# Changing a minibinder against Avd

The target is the diversity-generating retroelement protein Avd from Chloroflexota.

Target sequence: MSESPIFVKTYDLIQWLLPRTLKFSREYRFALAVPIQNHAFALQRCLIEAARANEKRETAYHLRQADVELTLLRYKIRLSRDLRVLNFQGYEHAGRLIDEVGRLLGGWMKQRGVDDAKAS

Starting binder: DDEERVILSNLESYMDYLLGIVSGKLNKKEIEEFLEEFKKALKEGDPEKAAKKFLRLDRKVVRGFQ

Computed backbone of the complex, before any changes:
């Protein structure tokens, strides 16, 4: 079996975002580039910690934090489009990468019962 | 500039985290090579080069998960 799809897709996201955000103009580096990079790093860190956790409660905590970070990343990407720092193609591509991670994260959270309302 | 310094510092901090994650999975020489290359890019003040070295390590970390 190869590496988990969610980790592959999260790497694809970071691989695209990091070089792109380094190209942001100086006035948007603190407002957009730095937060985008940090949300992407925090997302990956949460997924790593979820995979390393030995207890279901700890896994659930990290998956919820990953979902928060992905949501915040999505908002910053939309803001980058609205401020015309990302063009339409860049916005769409980032959105597709985020959607892939989100779909896989949602599946992992459902598998672990993180959304108790759905589990009951 | 201050923005690039922050970006490089954040890359360094997260790289340290990733090295901690893989310390038992990569041999010591590989870890030392990644660290040396990354610190050289930091010393040169080259964010694009630092990002490339970071992404190489990140990919290896990711391959260790299922």
């Amino acid at each position: 079996m190869s590496e988990s799809p969610i980790f592959v897709k999260t790497y694809d996201l970071i691989q695209w975002l990091l070089p792109r955000t380094l190209k942001f103009s100086r006035e948007y580096r603190f407002a957009l580039a730095v937060p985008i990079q940090n949300h992407a790093f925090a997302l990956q860190r949460c997924l790593i910690e979820a995979a390393r956790a030995n207890e279901k409660r700890e896994t659930a905590y990290h998956l919820r934090q990953a979902d928060v970070e992905l949501t915040l990343l999505r908002y910053k990407i939309r803001l980058s489009r609205d401020l015309r720092v990302l063009n339409f193609q860049g916005y769409e591509h980032a959105g597709r990468l985020i959607d892939e991670v989100g779909r896989l994260l949602g599946g992992w959270m459902k598998q672990r019962g993180v959304d108790d309302a759905k589990a009951s | 500039d201050d923005e690039e310094r922050v970006i490089l510092s954040n890359l360094e901090s997260y790289m340290d985290y990733l090295l901690g994650i893989v310390s038992g999975k990569l041999n010591k020489k590989e870890i030392e090579e990644f660290l040396e290359e990354f610190k050289k890019a930091l010393k040169e003040g080259d964010p694009e080069k630092a990002a490339k070295k970071f992404l190489r390590l990140d990919r290896k970390v990711v391959r260790g998960f299922q």

All structures and binding outcomes here come from computation, and none has been measured.

## 1. Y14F

What happens when binder Tyr14, in helix 1, loses its hydroxyl?

Y14F is predicted to bind much worse than the starting parent sequence. Both rings pack against target Phe41 and Gln44, but only tyrosine hydrogen-bonds to Gln44 and the backbone of Phe41 and Arg45. Those bonds probably anchor the ring.

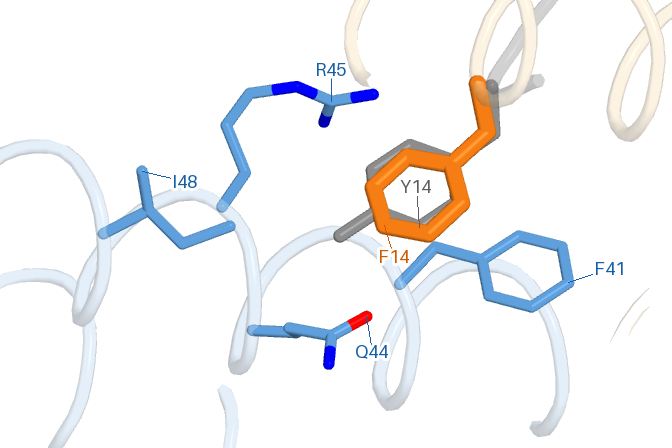
Y14F beside target Phe41, Gln44, Arg45 and Ile48, with the old side chain gray, the new one orange and target residues blue. Only one of the repeated predictions is pictured each time, with dashes for its possible hydrogen bonds; the text counts only contacts that most of the models share.

## 2. I21V

Does side-chain size matter farther along helix 1?

I21V weakens predicted binding. Isoleucine spans target Ile48 and Arg52, whereas the shorter valine reaches only Ile48, suggesting that the extra carbon supplies useful packing.

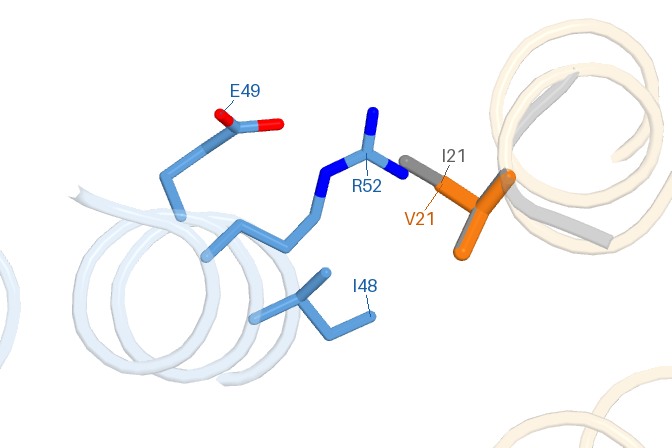
I21V near target Ile48, Glu49 and Arg52.

## 3. P47E

What does an acid do in place of Pro47 in the binder's helix 3?

P47E is predicted to bind better, and this mutant becomes the parent sequence. Glutamate keeps proline's contact with target Leu22 and adds a salt bridge to Arg29. That pairing apparently outweighs the bridges lost from binder Asp1 to target Arg29 and from binder Glu3 to target Arg26.

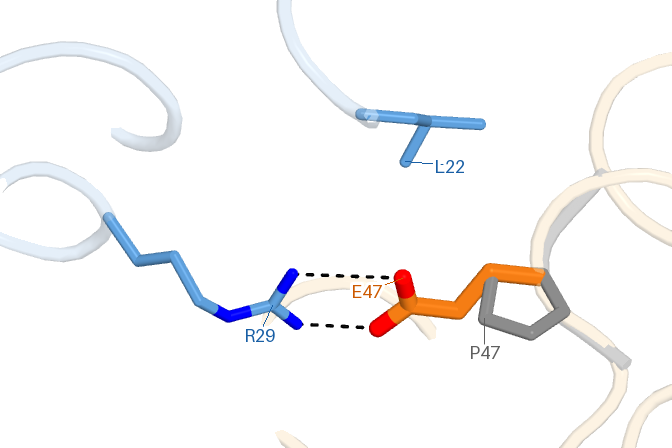
P47E with target Leu22 and Arg29.

## 4. I7N+E47V

What if binder position 7 becomes polar and position 47 nonpolar?

Predicted binding is weaker with I7N+E47V. Ile7 rests against target Leu22, Val34 and Gln37, while asparagine finds no lasting partner. Binder Val47 still touches target Leu22 but cannot pair with Arg29. Either loss could be responsible.

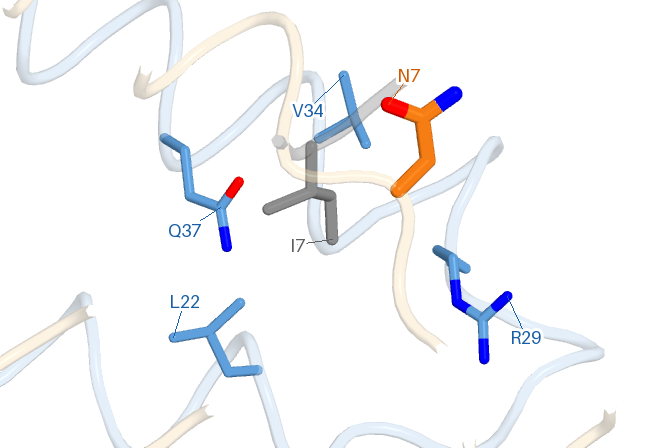
I7N among target Leu22, Arg29, Val34 and Gln37.

## 5. R63H

How does histidine compare with arginine late in helix 3?

R63H is predicted to bind far worse. Arginine only grazes target Glu3, and histidine makes no steady contact. Binder Tyr17 also stops packing against target Glu49, but these small differences do not explain so large a drop.

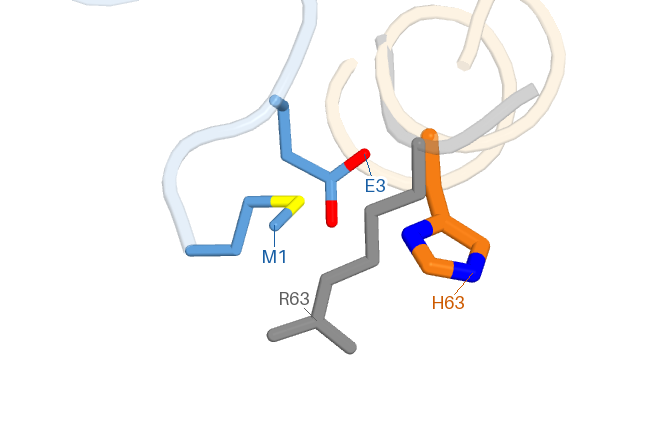
R63H near target Met1 and Glu3.

## 6. Y17K+A51F

What follows from removing a ring on helix 1 and adding one on helix 3?

Y17K+A51F gives much weaker predicted binding. Lysine gives up tyrosine's packing against target Arg45, Ile48 and Glu49, and its hydrogen bond to Glu49. Binder Phe51 extends alanine's contact with target Leu18 to Pro19 and Leu22. The missing tyrosine may be costly, though the added bulk could also disturb the fit.

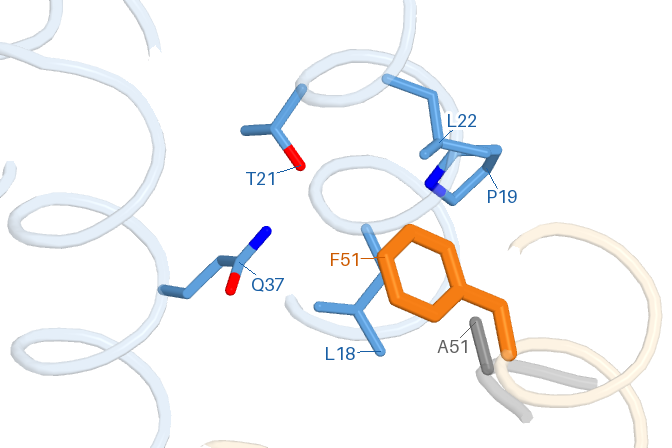
A51F beside target Leu18, Pro19 and Leu22.

## 7. N10T+Q66S

How do small hydroxyl side chains fare in place of two amides?

N10T+Q66S is predicted to bind much worse, and the mutant cannot be placed reliably on the target. In the parent sequence, Asn10 hydrogen-bonds to target Asn38, while the binder's terminal Gln66 merely brushes target Ser2, Glu3 and Ser4. Position 10 is the likelier cause, though neither change is isolated.

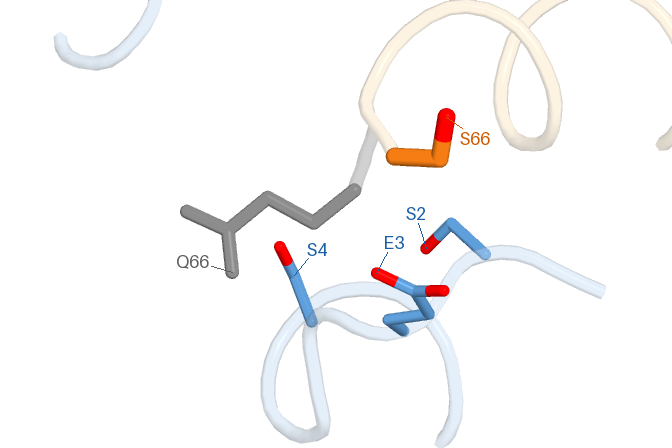
Q66S near target Ser2, Glu3 and Ser4.

## 8. L11P+Y17F

What if helix 1 gains a proline and loses a hydroxyl?

With L11P+Y17F, predicted binding is far weaker and the complex's arrangement is uncertain. The parent's Leu11 lies against target Leu18 and Phe41. Proline may distort the helix there, and binder Phe17 lacks the hydroxyl that bonds to target Glu49.

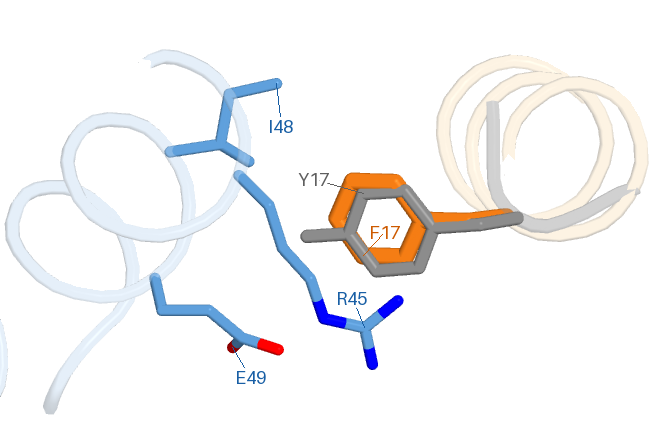
Y17F with target Arg45, Ile48 and Glu49.

## 9. Y17F+L55I

How does the same hydroxyl removal combine with a leucine isomer in helix 3?

Y17F+L55I is predicted to bind much worse, with no dependable bound structure. The parent's Leu55 packs against target Ile14, Gln15 and Leu18 and makes a backbone hydrogen bond with Tyr11. Isoleucine branches nearer the backbone and may fit poorly, but the missing hydroxyl could matter as much.

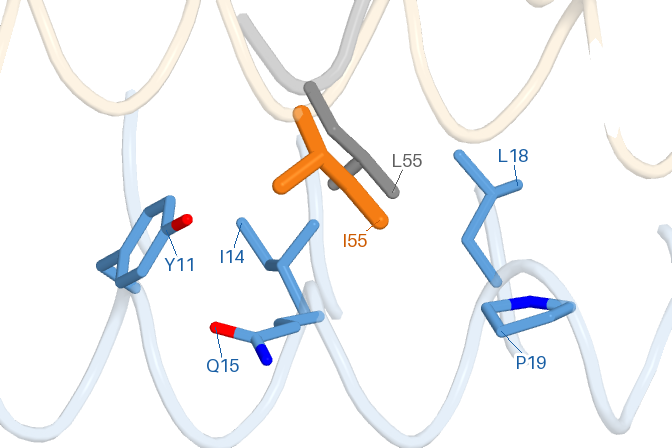
L55I among target Tyr11, Ile14, Gln15 and Leu18.

## 10. E47Y

What does an aromatic ring do at binder position 47?

E47Y sharply weakens predicted binding. Tyrosine retains contact with target Leu22 but forfeits the salt bridge to Arg29. Proline and valine also touch Leu22, so charge seems to be what sets glutamate apart.

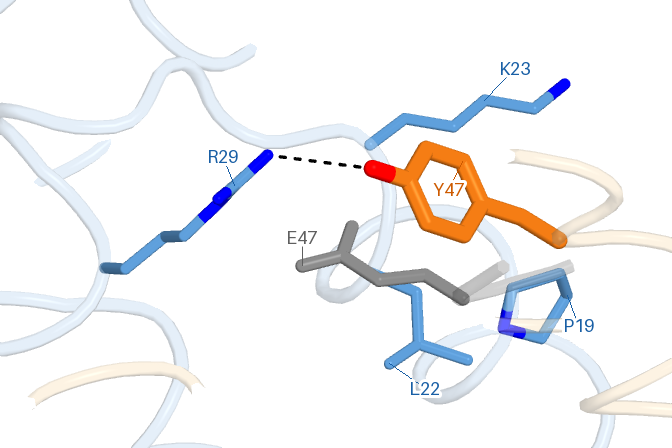
E47Y near target Leu22 and Arg29, with the old binder overlaid on the new pose.

## 11. E3I+Y14D

What if helix 1 loses an acid at position 3 and gains one at 14?

E3I+Y14D is predicted to bind far worse. Binder Ile3 keeps glutamate's contact with target Phe30 and adds Arg29. Binder Asp14 touches target Phe41 and forms a salt bridge with Arg45, but loses tyrosine's hydrogen bonds and its packing against Gln44. Given Y14F, those losses plausibly dominate.

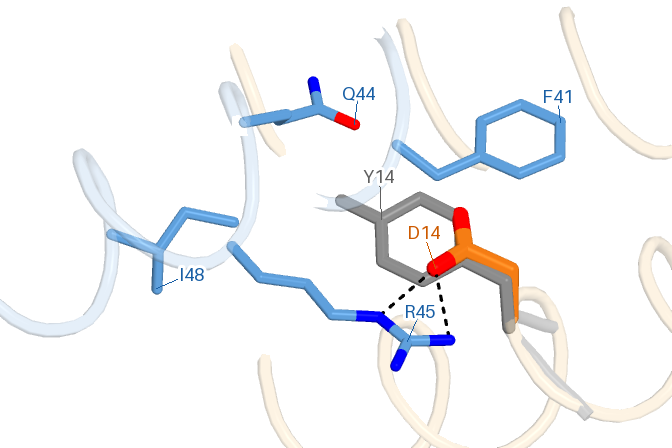
Y14D beside target Phe41, Gln44 and Arg45.

## 12. E4P+L11F

How does helix 1 respond to an early proline and a larger central side chain?

Predicted binding is much weaker for E4P+L11F, whose placement is unreliable. The parent's Glu4 hardly reaches target Arg29, whereas its Leu11 sits against target Leu18 and Phe41. Phenylalanine might crowd that patch, or proline might alter the helix's start.

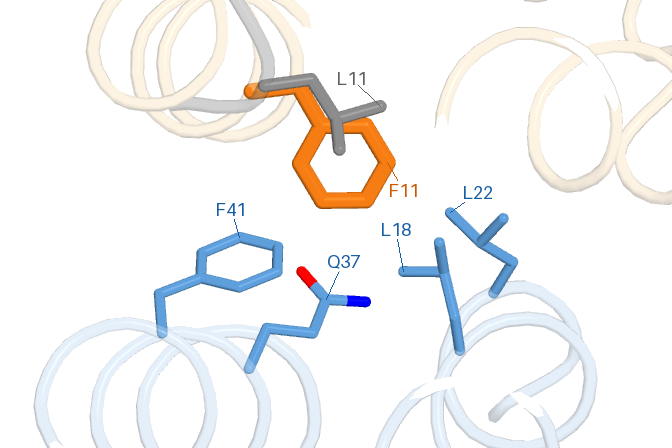
L11F among target Leu18, Leu22, Gln37 and Phe41.

## 13. E48D+F54K

What comes of shortening an acid and swapping a ring for lysine in helix 3?

E48D+F54K is predicted to bind much worse and yields no trustworthy pose. The parent's Glu48 only skims target Leu22, but its Phe54 packs against target Leu18 and Phe41. Putting a charge on that hydrophobic surface is the more likely problem.

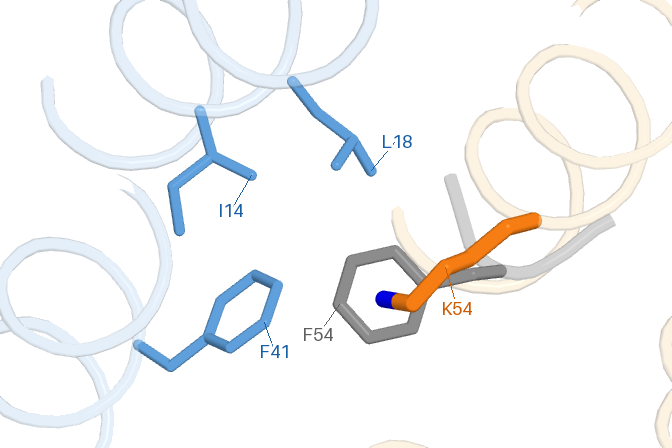
F54K near target Ile14, Leu18 and Phe41, with the mutant overlaid on the parent's pose.

## 14. I7E

How does a negative charge fare at binder position 7?

I7E makes predicted binding far weaker. Glutamate keeps contact with target Val34 and hydrogen-bonds to Gln37, but loses isoleucine's packing against Leu22. The site appears to prefer a nonpolar side chain, consistent with the mutant containing I7N.

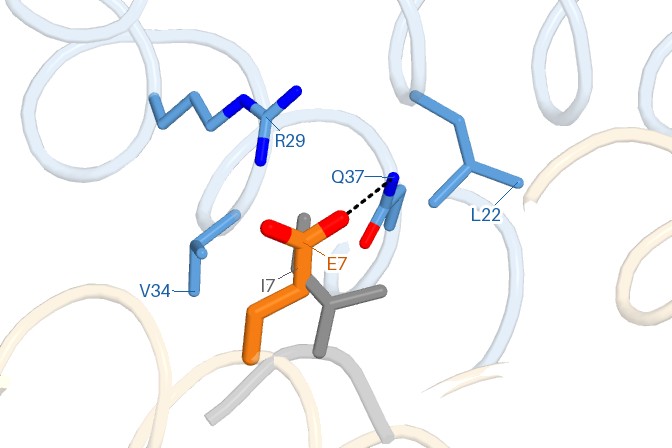
I7E with target Leu22, Val34 and Gln37.

## 15. L55R+V62L

What if two nonpolar residues in helix 3 grow, one gaining a charge?

L55R+V62L is predicted to bind far worse, leaving its contacts uncertain. Arginine may suit target Ile14 and Leu18 less well than leucine does. The parent's Val62 nestles against target Phe7, Val8 and Tyr11, where extra bulk could also interfere.

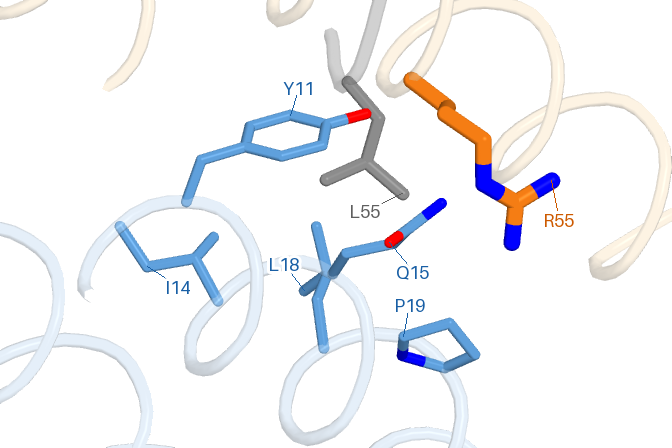
L55R near target Ile14, Gln15 and Leu18, with the mutant overlaid on the parent's pose.

## 16. E3H

What does histidine do near the start of helix 1?

Predicted binding is weaker with E3H. Glutamate touches target Phe30, and histidine reaches Arg26 and Arg29 as well. The added contacts do not explain the decline, which may reflect lost negative charge near those arginines.

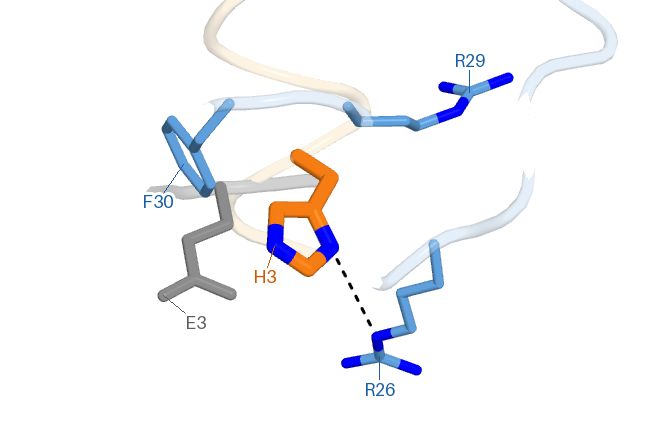
E3H near target Arg26, Arg29 and Phe30, with the old binder overlaid on the new pose.

## 17. E4L+L55F

How does the binder fare with leucine at position 4 and a ring at 55?

E4L+L55F is predicted to bind much worse, without a reliable docking arrangement. Binder Glu4 has only a glancing contact with target Arg29, so suspicion falls on fitting a rigid ring against target Ile14, Gln15 and Leu18. Neither change is tested alone, however.

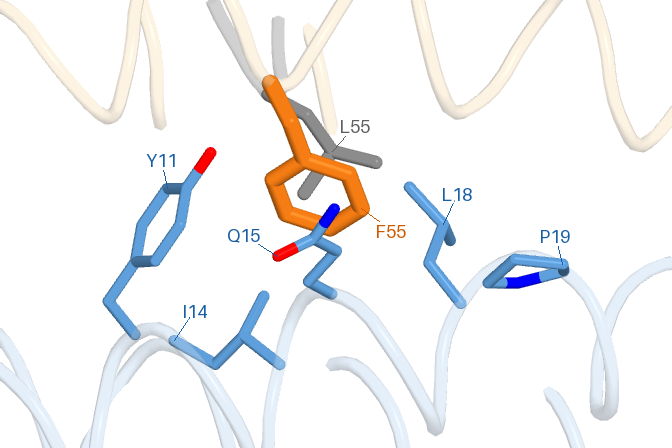
L55F beside target Ile14, Gln15, Leu18 and Pro19.

## 18. D58H+F65L

What if helix 3 gains a ring at position 58 and loses one at 65?

D58H+F65L is predicted to bind better and becomes the parent sequence. Histidine preserves aspartate's packing against target Tyr11 and hydrogen bond to Gln44, while also reaching Ile14. Binder Leu65 keeps target Ile48 but loses phenylalanine's contacts with Phe7 and Ala51 and its backbone hydrogen bond with Ser4. Histidine's broader packing may help, but the credit cannot be divided.

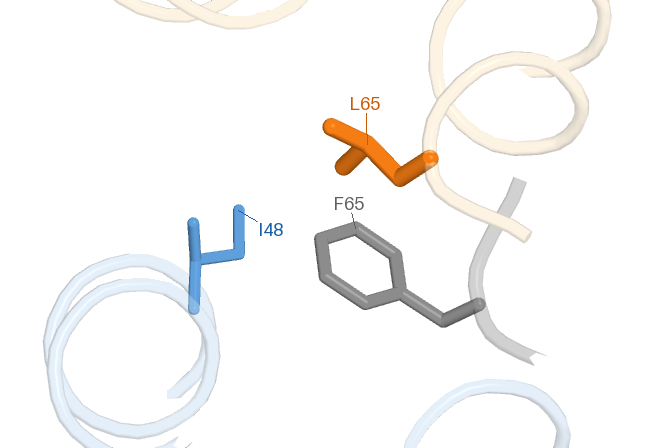
F65L beside target Ile48, with the old binder overlaid on the new pose.

## 19. N10I

How does a nonpolar side chain compare with the amide at binder position 10?

N10I gives much weaker predicted binding. Isoleucine packs against target Val34 and Phe41 but sacrifices the hydrogen bond to Asn38. That specific bond seems to matter more than added packing, which also fits the mutant containing N10T.

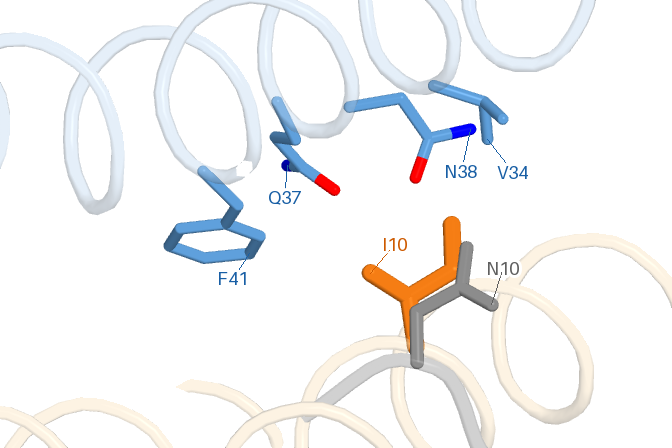
N10I among target Val34, Gln37, Asn38 and Phe41.

## The resulting design

The best design overall carries P47E+D58H+F65L and is predicted to bind better than the start, with a confidently modelled interface.

Final sequence: DDEERVILSNLESYMDYLLGIVSGKLNKKEIEEFLEEFKKALKEGDEEKAAKKFLRLHRKVVRGLQ

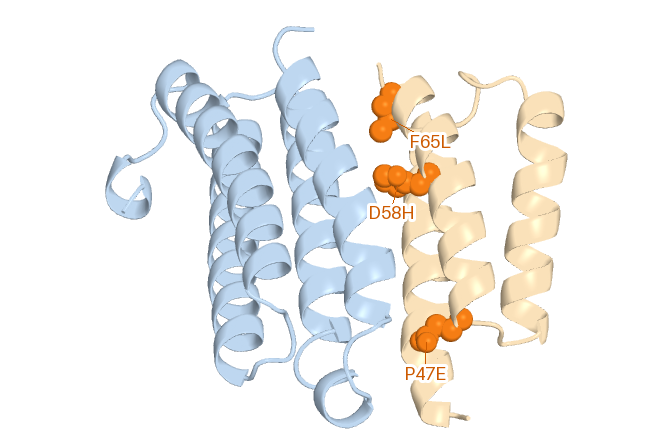
The final complex, with the target pale blue, the binder pale orange and the P47E, D58H and F65L side chains as orange spheres.

## What Avd wants from a binder

The predictions favor nonpolar side chains on binder helices 1 and 3 covering the target's hydrophobic surface around Leu18, Leu22, Val34 and Phe41. Binder Ile7, Leu11, Phe54 and Leu55 fill this role, although the last three are changed only in pairs. At binder position 21, isoleucine is favored over valine.

They also favor well-placed polar groups: binder Asn10 for target Asn38, binder Tyr14 for target Gln44 and the nearby backbone, and binder Glu47 for target Arg29. Paired changes give less direct support for binder Tyr17 facing target Glu49, and for binder His58 together with Leu65.

The predictions argue against removing these polar partners, putting charges on the hydrophobic patch and, more tentatively, adding proline to helix 1. Extra packing appears to be a poor trade for a well-placed hydrogen bond or salt bridge.